Researcher: The target is bacterial NADH-quinone oxidoreductase subunit NuoE.

Target sequence: MLPEQIRAELEIRIAEADHPQELAVDVMLAFQEAAGYLSERALETAAAMLKMHSLEIEEIATFYTFIYREPVGRNVIHVCDSVICWLDGSESLMDYICRKLGIAPGQTTADGKFTLLPACCLGYCDRSPAMMINRKVYGHLSRDRIDDILARFEREEPA

Starting nanobody: QVQLVESGGGLVQAGGSLRLSCAASGLIISLLYLGWFRQAPGKEREFVAAIYISGSTYYADSVKGRFTISRDNSKNTQYLQMNSLKPEDTAVYYCAAGEGPFSRRREDYDYWGQGTQVTVSS

Co-folded model of the target and the binder:
Amino acid sequence: MLPEQIRAELEIRIAEADHPQELAVDVMLAFQEAAGYLSERALETAAAMLKMHSLEIEEIATFYTFIYREPVGRNVIHVCDSVICWLDGSESLMDYICRKLGIAPGQTTADGKFTLLPACCLGYCDRSPAMMINRKVYGHLSRDRIDDILARFEREEPA
Amino acid sequence: QVQLVESGGGLVQAGGSLRLSCAASGLIISLLYLGWFRQAPGKEREFVAAIYISGSTYYADSVKGRFTISRDNSKNTQYLQMNSLKPEDTAVYYCAAGEGPFSRRREDYDYWGQGTQVTVSS
């Protein structure tokens, strides 16, 4: 369920738009921000608000890698899984982060702080090895740098 | 390391035009809400324009019809085209980017540029 102020603002934006269906991503992200992920019920509600068929809005949701259809942790890490994202000749970025966090790809840490997702391409191959945390890109990664970055997120308290 | 760097500011005569640019590094702007704010001396920073992830654009009433926000995702750069400039448009202009679905308040944006001065003479 959306907070009342957010719903009111979205309804205004939808009413003002020449093509309200273009706001599908924005509406879905508002539901995701409120609940942590985009549930089936939230997606159906978004479709109704935009006067879209469920299949239309579902197709859009699957196009965007930052729309999560299942519960995720507080911080979502997208790791490039291309052959150029290696820390050295013997360990991939994904393998190191999996070991560091104690989880497999697609899983969430026991404390709920991190979810680890593979990504096909982050568009930052010139900065490899690279990962994205909550839409911020970190490049030229080393084990030390990864540890420092993750430690910063570990120190953040729940709101 | 995240950076937003504005350019294109300067002195222009009333009725003239300027195009501001904001190049991003450390961010993927196609995944973010983008905006421009401005601050005149002694005043609060105020919203100017935003472009949502969807590409939808929103403008402050004082600039509608005169200013246009846009982006070029391949260059990771957003733009503010400012036409029919008036002396009251004189301010430091800041580009901004945010992860939330909101666009008009300063607190809705997580990343900010250093600002570029725009001065409109009569």

Modeller: All structures and binding effects here are predicted, not measured.

Researcher: Numbering sequentially along each chain, the first mutant changes binder leucine 27 to threonine and serine 103 to tryptophan. Leu27 in CDR1 hydrogen-bonds through its backbone to target Tyr124, and Ser103 in CDR3 grazes target Arg13. What happens?

Modeller: It comes out behind the start in the prediction. It has no reliable placement, so contacts cannot explain why.

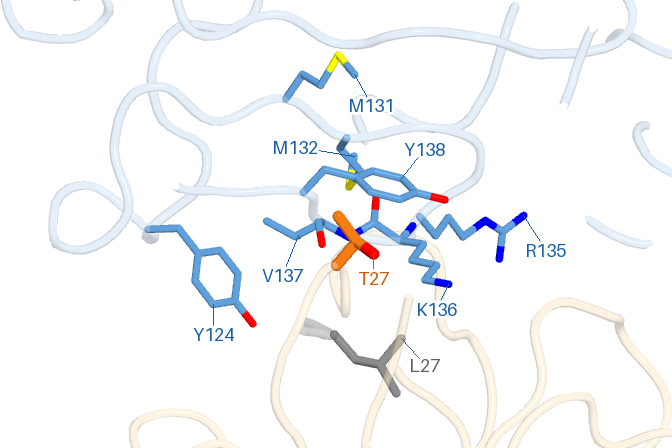
Leucine 27 to threonine, overlaid on the earlier pose near target Tyr124, with the old side chain gray, the new orange and the target blue. Dashes in these pictures mark polar contacts in a single prediction; the discussion ignores those that don't recur across predictions.

Researcher: What about tyrosine 58 to phenylalanine in CDR2, with tyrosine 111 to aspartate in CDR3? Tyr58 rests against target Arg13, while Tyr111 hardly reaches target Lys136.

Modeller: This mutant is more likely to bind, by the model, and becomes the current lead. Phe58 keeps its contact, Asp111 forms a salt bridge with target Lys136, and binder Ile53 gains a backbone hydrogen bond to target Asp26. These additions may help, but neither edit is isolated.

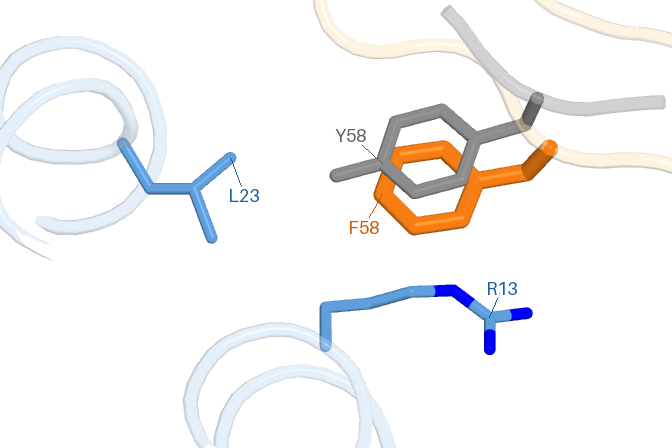
Tyrosine 58 to phenylalanine, beside target Arg13 and Leu23.

Researcher: Next is tyrosine 33 to arginine in CDR1, with phenylalanine 102 to lysine in CDR3. Tyr33 hydrogen-bonds to target Asp26, and Phe102 lies against target Ile6 and Glu9.

Modeller: It falls far behind in the prediction, with no dependable pose. Two positive side chains probably cannot replace the rings' packing against the target's helices.

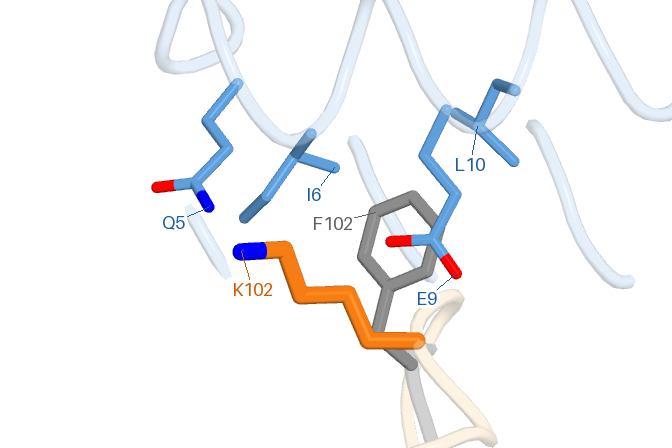
Phenylalanine 102 to lysine, near target Ile6 and Glu9.

Researcher: And phenylalanine 102 to tyrosine, with arginine 104 to lysine? Arg104 in CDR3 pairs with target Glu9, close to the similarly charged target Arg13.

Modeller: The prediction puts it about level with the current lead, which stays. Tyr102 touches target Ile6, Ala30 and Glu33 and hydrogen-bonds to the Ala30 backbone, while Lys104 loses the salt bridge. Gain and loss may cancel.

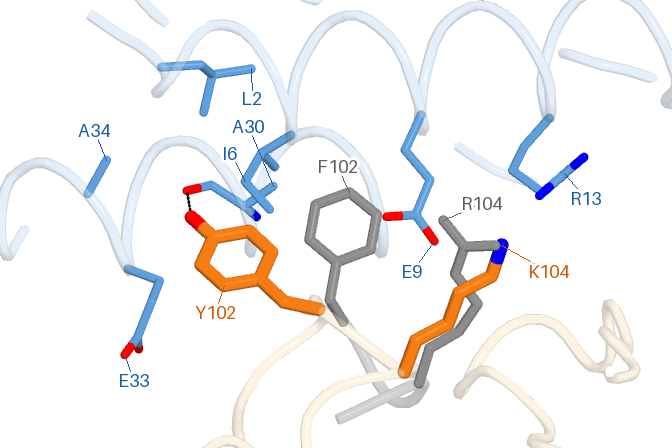
Phenylalanine 102 to tyrosine and arginine 104 to lysine, among target Glu9, Arg13 and Ala30.

Researcher: How about glutamate 99 to serine and aspartate 111 to glutamate? These CDR3 residues form salt bridges with target Arg135 and Lys136, respectively.

Modeller: Predicted binding is about unchanged, and neither edit is kept. Ser99 loses its bridge but retains a backbone hydrogen bond to target Arg135. Glu111 keeps its bridge and adds packing, perhaps compensating.

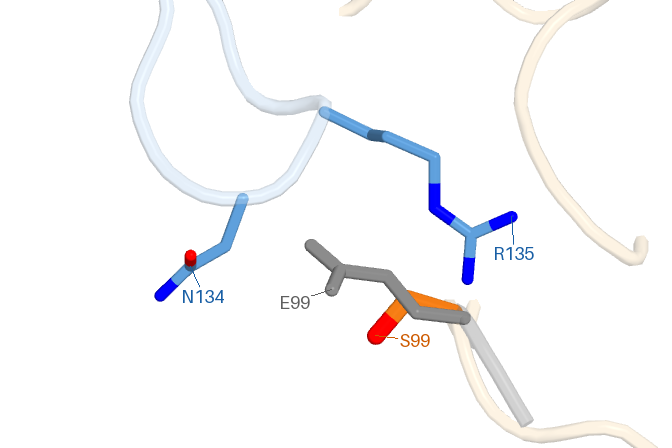
Glutamate 99 to serine, beside target Asn134 and Arg135.

Researcher: What of isoleucine 28 to leucine, with phenylalanine 102 to tyrosine? Ile28 in CDR1 leans on target Tyr124, and Phe102 on target Ile6 and Glu9.

Modeller: It is about as likely to bind, by the model, so the current lead stands. Both keep those contacts, and Leu28 adds target Val137. Similar side chains seem tolerated.

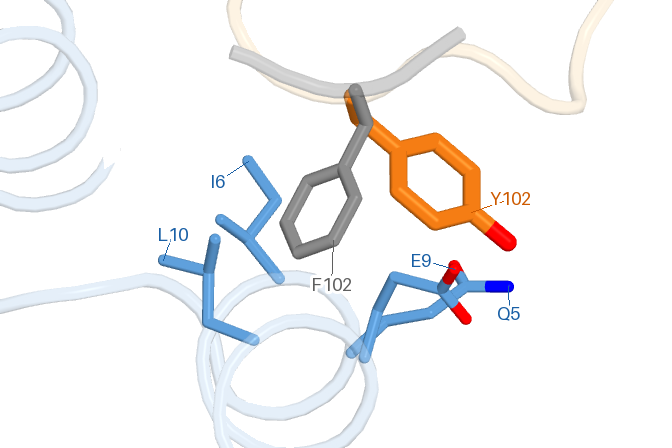
Phenylalanine 102 to tyrosine, near target Ile6 and Glu9.

Researcher: Then comes glutamate 99 to tryptophan, with arginine 104 to aspartate. The originals pair with target Arg135 and Glu9.

Modeller: By the model, this is far less likely to bind. Its placement is uncertain, but it plausibly loses both salt bridges and sets a negative charge against target Glu9.

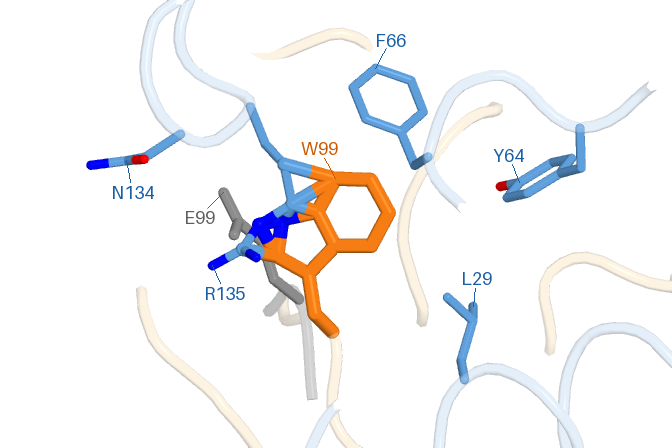
Glutamate 99 to tryptophan, near target Phe66 and Arg135.

Researcher: And isoleucine 28 to phenylalanine, with glycine 100 to methionine? Ile28 contacts target Tyr124, while Gly100 in CDR3 only brushes target Arg135.

Modeller: It comes out far ahead in the prediction and becomes the current lead. Phe28 spans target Tyr124, Arg127 and Val137, Met100 lies against target Glu33, and binder Phe102 now also reaches target Arg13 and Asp26. Broader packing probably helps, though the edits' shares are unknown.

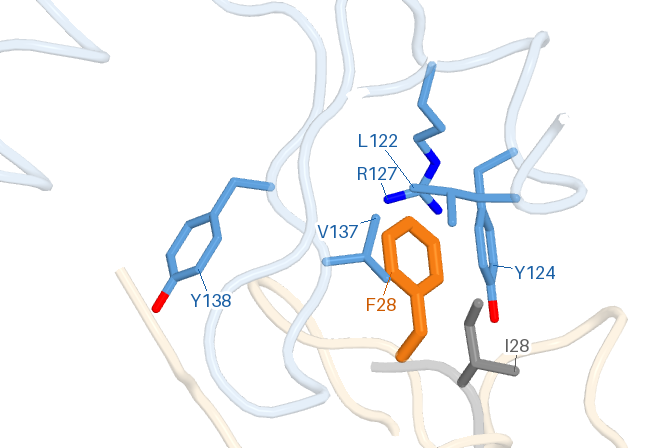
Isoleucine 28 to phenylalanine, among target Tyr124, Arg127 and Val137.

Researcher: From there, what about phenylalanine 28 to leucine and aspartate 111 to asparagine? Phe28 has the contacts just described, and Asp111 pairs with target Lys136.

Modeller: The prediction is roughly a tie, and the current lead stays. Leu28 retains target Tyr124 and Val137, while Asn111 makes no lasting contact. Neither the ring nor that salt bridge appears essential.

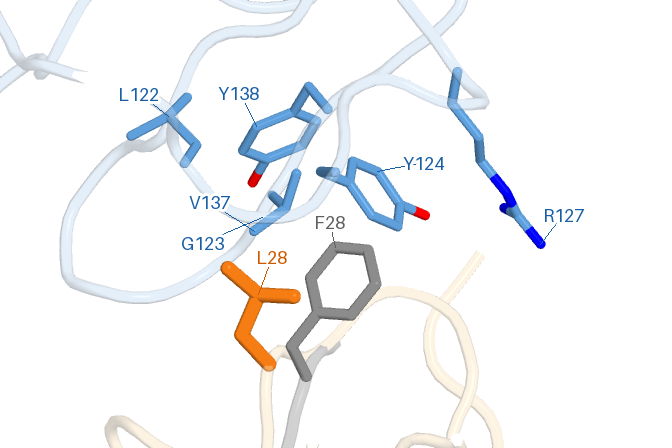
Phenylalanine 28 to leucine, near target Tyr124 and Val137.

Researcher: Next, leucine 32 to glutamate in CDR1 and serine 56 to methionine in CDR2. The originals just skim target Arg135 and Leu23, respectively.

Modeller: This mutant lands far behind in the prediction, without a trustworthy pose. Those light contacts don't explain it, though partly burying a charge at position 32 could be costly.

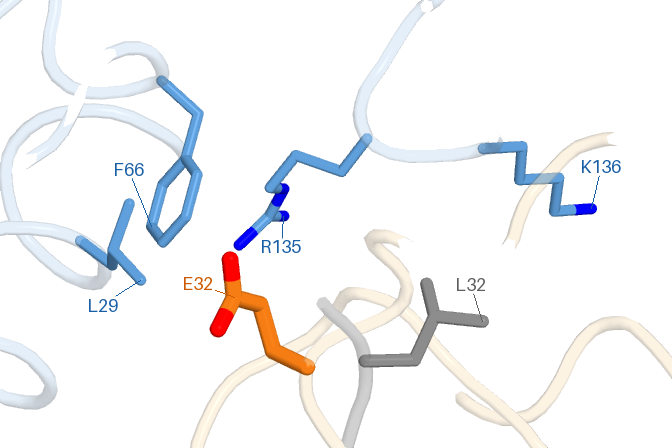
Leucine 32 to glutamate, overlaid on the earlier pose near target Arg135 and Lys136.

Researcher: What about serine 56 to tryptophan, with methionine 100 to lysine? Ser56 grazes target Leu23, and Met100 rests on target Glu33.

Modeller: Binding is far less likely, by the model. Trp56 settles against target Leu23, but Lys100 scarcely reaches target Glu33 despite their opposite charges, and binder Glu99 loses its backbone bond to target Arg135. Lost methionine packing or the tryptophan's bulk could be responsible.

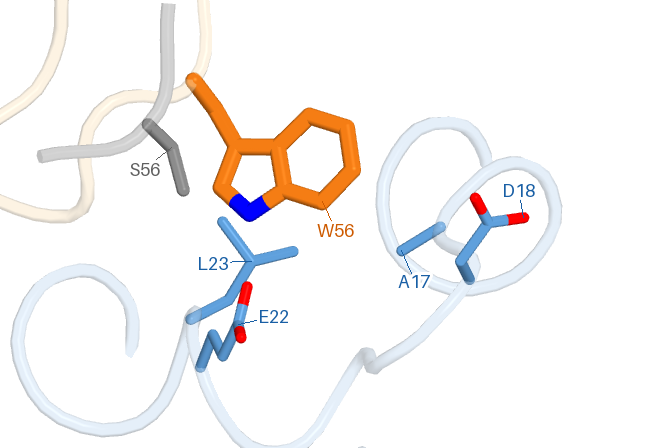
Serine 56 to tryptophan, beside target Glu22 and Leu23.

Researcher: And isoleucine 53 to histidine with serine 54 to arginine, both in CDR2? Ile53 touches target Val25 and Phe66, and Ser54 hydrogen-bonds to target Asp26 through backbone and side chain.

Modeller: The prediction leaves it far behind, with no clear placement. Histidine may suit the nonpolar patch poorly, and arginine may not fit where serine does.

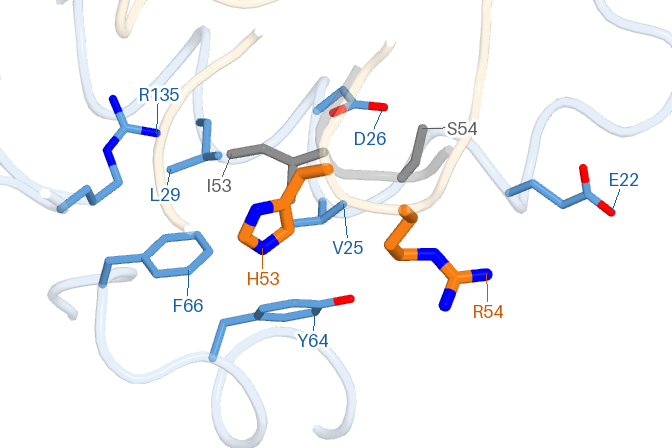
Isoleucine 53 to histidine and serine 54 to arginine, overlaid on the earlier pose near target Val25, Asp26 and Phe66.

Researcher: How about tyrosine 33 to tryptophan and arginine 104 to lysine? Tyr33 bonds to target Asp26 and lies against it and Leu29. Arg104 pairs with target Glu9 and leans on target Arg13.

Modeller: It comes out behind in the prediction. The hydrogen bond and salt bridge survive, but both positions lose their packing, which suggests that shape matters alongside polar pairing.

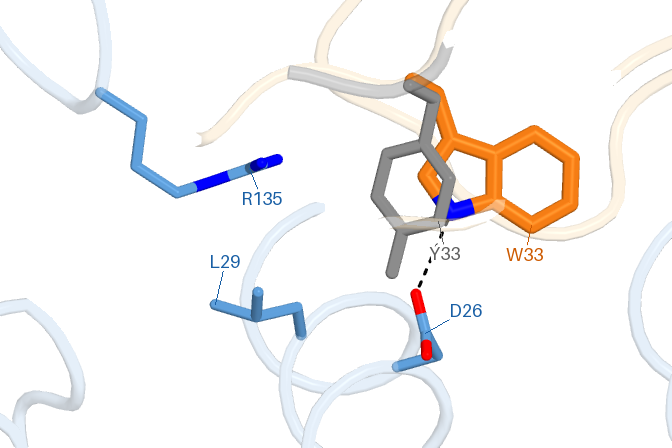
Tyrosine 33 to tryptophan, near target Asp26 and Leu29.

Researcher: What of serine 54 to asparagine and serine 56 to glutamate? Ser54 bonds to target Asp26, and Ser56 brushes target Leu23.

Modeller: The model makes this far less likely to bind and finds no reliable pose. Asparagine may crowd the site, and glutamate may be repelled by target Glu22 and Asp26.

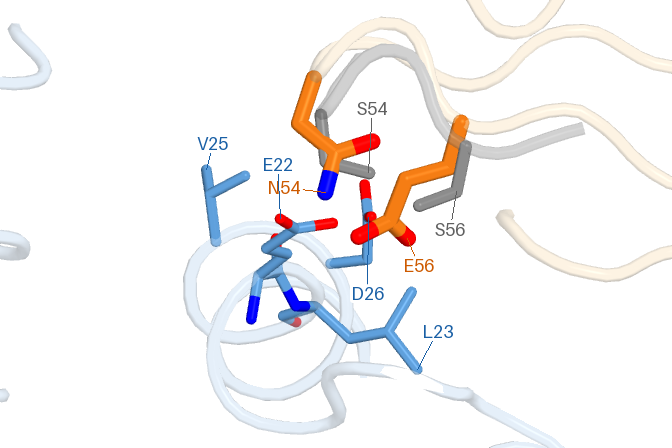
Serine 54 to asparagine and serine 56 to glutamate, overlaid on the earlier pose near target Glu22, Leu23 and Asp26.

Researcher: Next is leucine 31 to phenylalanine, with arginine 105 to lysine. Leu31 in CDR1 touches target Phe66 and Arg135, while Arg105 in CDR3 has no consistent target partner.

Modeller: This one comes out ahead in the prediction and becomes the current lead. Phe31 adds target Met132 and Val137, Lys105 hydrogen-bonds to target Gln5, and binder Phe28 gains a backbone-to-backbone bond with target Val137. A snugger CDR1, the lysine's bond, or both may help.

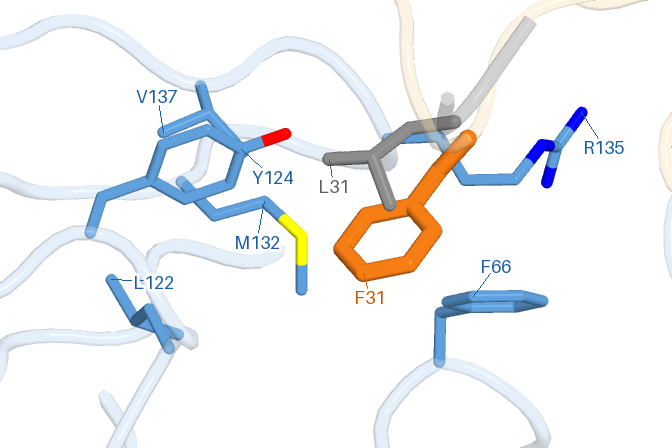
Leucine 31 to phenylalanine, among target Phe66, Met132, Arg135 and Val137.

Researcher: And serine 54 to aspartate, with aspartate 111 to valine? Ser54 bonds to target Asp26, and Asp111 pairs with target Lys136.

Modeller: It drops far behind in the prediction and cannot be placed reliably. Repulsion between binder Asp54 and target Asp26 is the likelier cause, since losing the bridge at 111 is tolerated in the asparagine mutant.

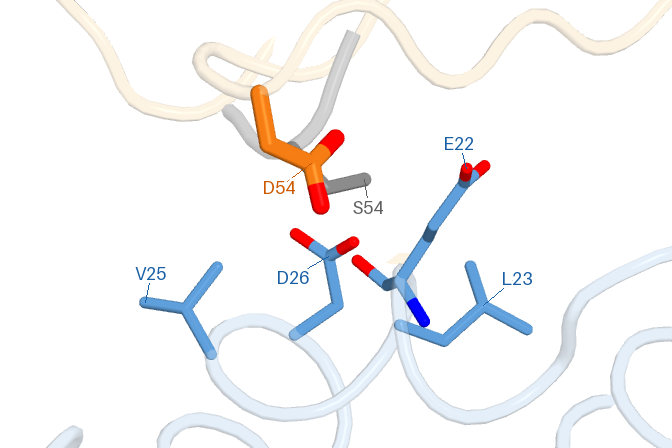
Serine 54 to aspartate, overlaid on the earlier pose near target Glu22 and Asp26.

Researcher: What about phenylalanine 28 to isoleucine and phenylalanine 31 to leucine? Between them, the rings cover target Phe66, Tyr124, Arg127, Met132, Arg135 and Val137.

Modeller: It is about even in the prediction, so the current lead keeps its rings. The smaller residues cover much of the same surface. This hints that binder Met100 and Lys105, which arrive alongside the rings, contribute to the earlier gains.

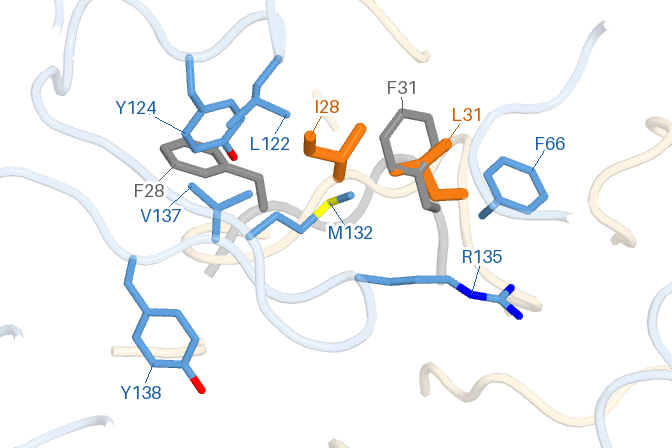
Phenylalanine 28 to isoleucine and phenylalanine 31 to leucine, near target Phe66, Tyr124, Met132 and Val137.

Researcher: And serine 30 to phenylalanine, with aspartate 110 to asparagine? Ser30 in CDR1 hydrogen-bonds to target Tyr124, and Asp110 in CDR3 forms a salt bridge with target Lys136.

Modeller: That mutant is less likely to bind, by the model. Phe30 trades the hydrogen bond for packing, and Asn110 hardly meets target Lys136. Either lost polar contact could account for it.

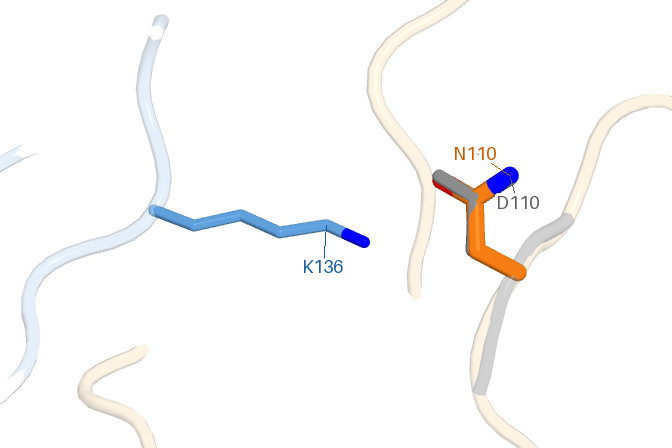
Aspartate 110 to asparagine, beside target Lys136.

Researcher: Which design is best overall?

Modeller: The current lead, which comes out far ahead of the start in the prediction and has a confidently modelled interface. Its new residues are Phe28, Phe31, Phe58, Met100, Lys105 and Asp111.

Final sequence: QVQLVESGGGLVQAGGSLRLSCAASGLFISFLYLGWFRQAPGKEREFVAAIYISGSTFYADSVKGRFTISRDNSKNTQYLQMNSLKPEDTAVYYCAAGEMPFSRKREDYDDWGQGTQVTVSS

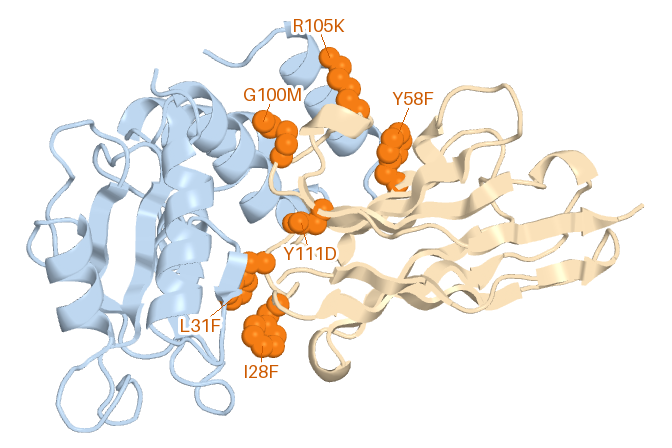
The whole final complex, with the target pale blue, the binder pale orange and side chains that differ from the start as orange spheres.

Researcher: So what does this target want from a binder?

Modeller: The edits come in pairs, so each position's role is inferred. The predictions favor nonpolar side chains at binder positions 28 and 31, aromatic or aliphatic, over target Phe66, Tyr124, Met132 and Val137. Against the target's helices, they favor tyrosine at 33, methionine at 100, and phenylalanine or tyrosine at 102, with a small serine at 54 bonding to target Asp26.

Around that core, they favor complementary polar partners: binder Glu99 and Asp110 facing target Arg135 and Lys136, binder Arg104 facing target Glu9, and possibly binder Ser30 and Lys105 bonding to target Tyr124 and Gln5. Position 99 also tolerates serine, and the bridge at 111 looks optional.

They argue against charges at binder positions 32, 33, 100 and 102, anything larger or acidic at 54, and tryptophan at 99 combined with an acid at 104. An opposite charge nearby on the target does not appear to make up for lost packing.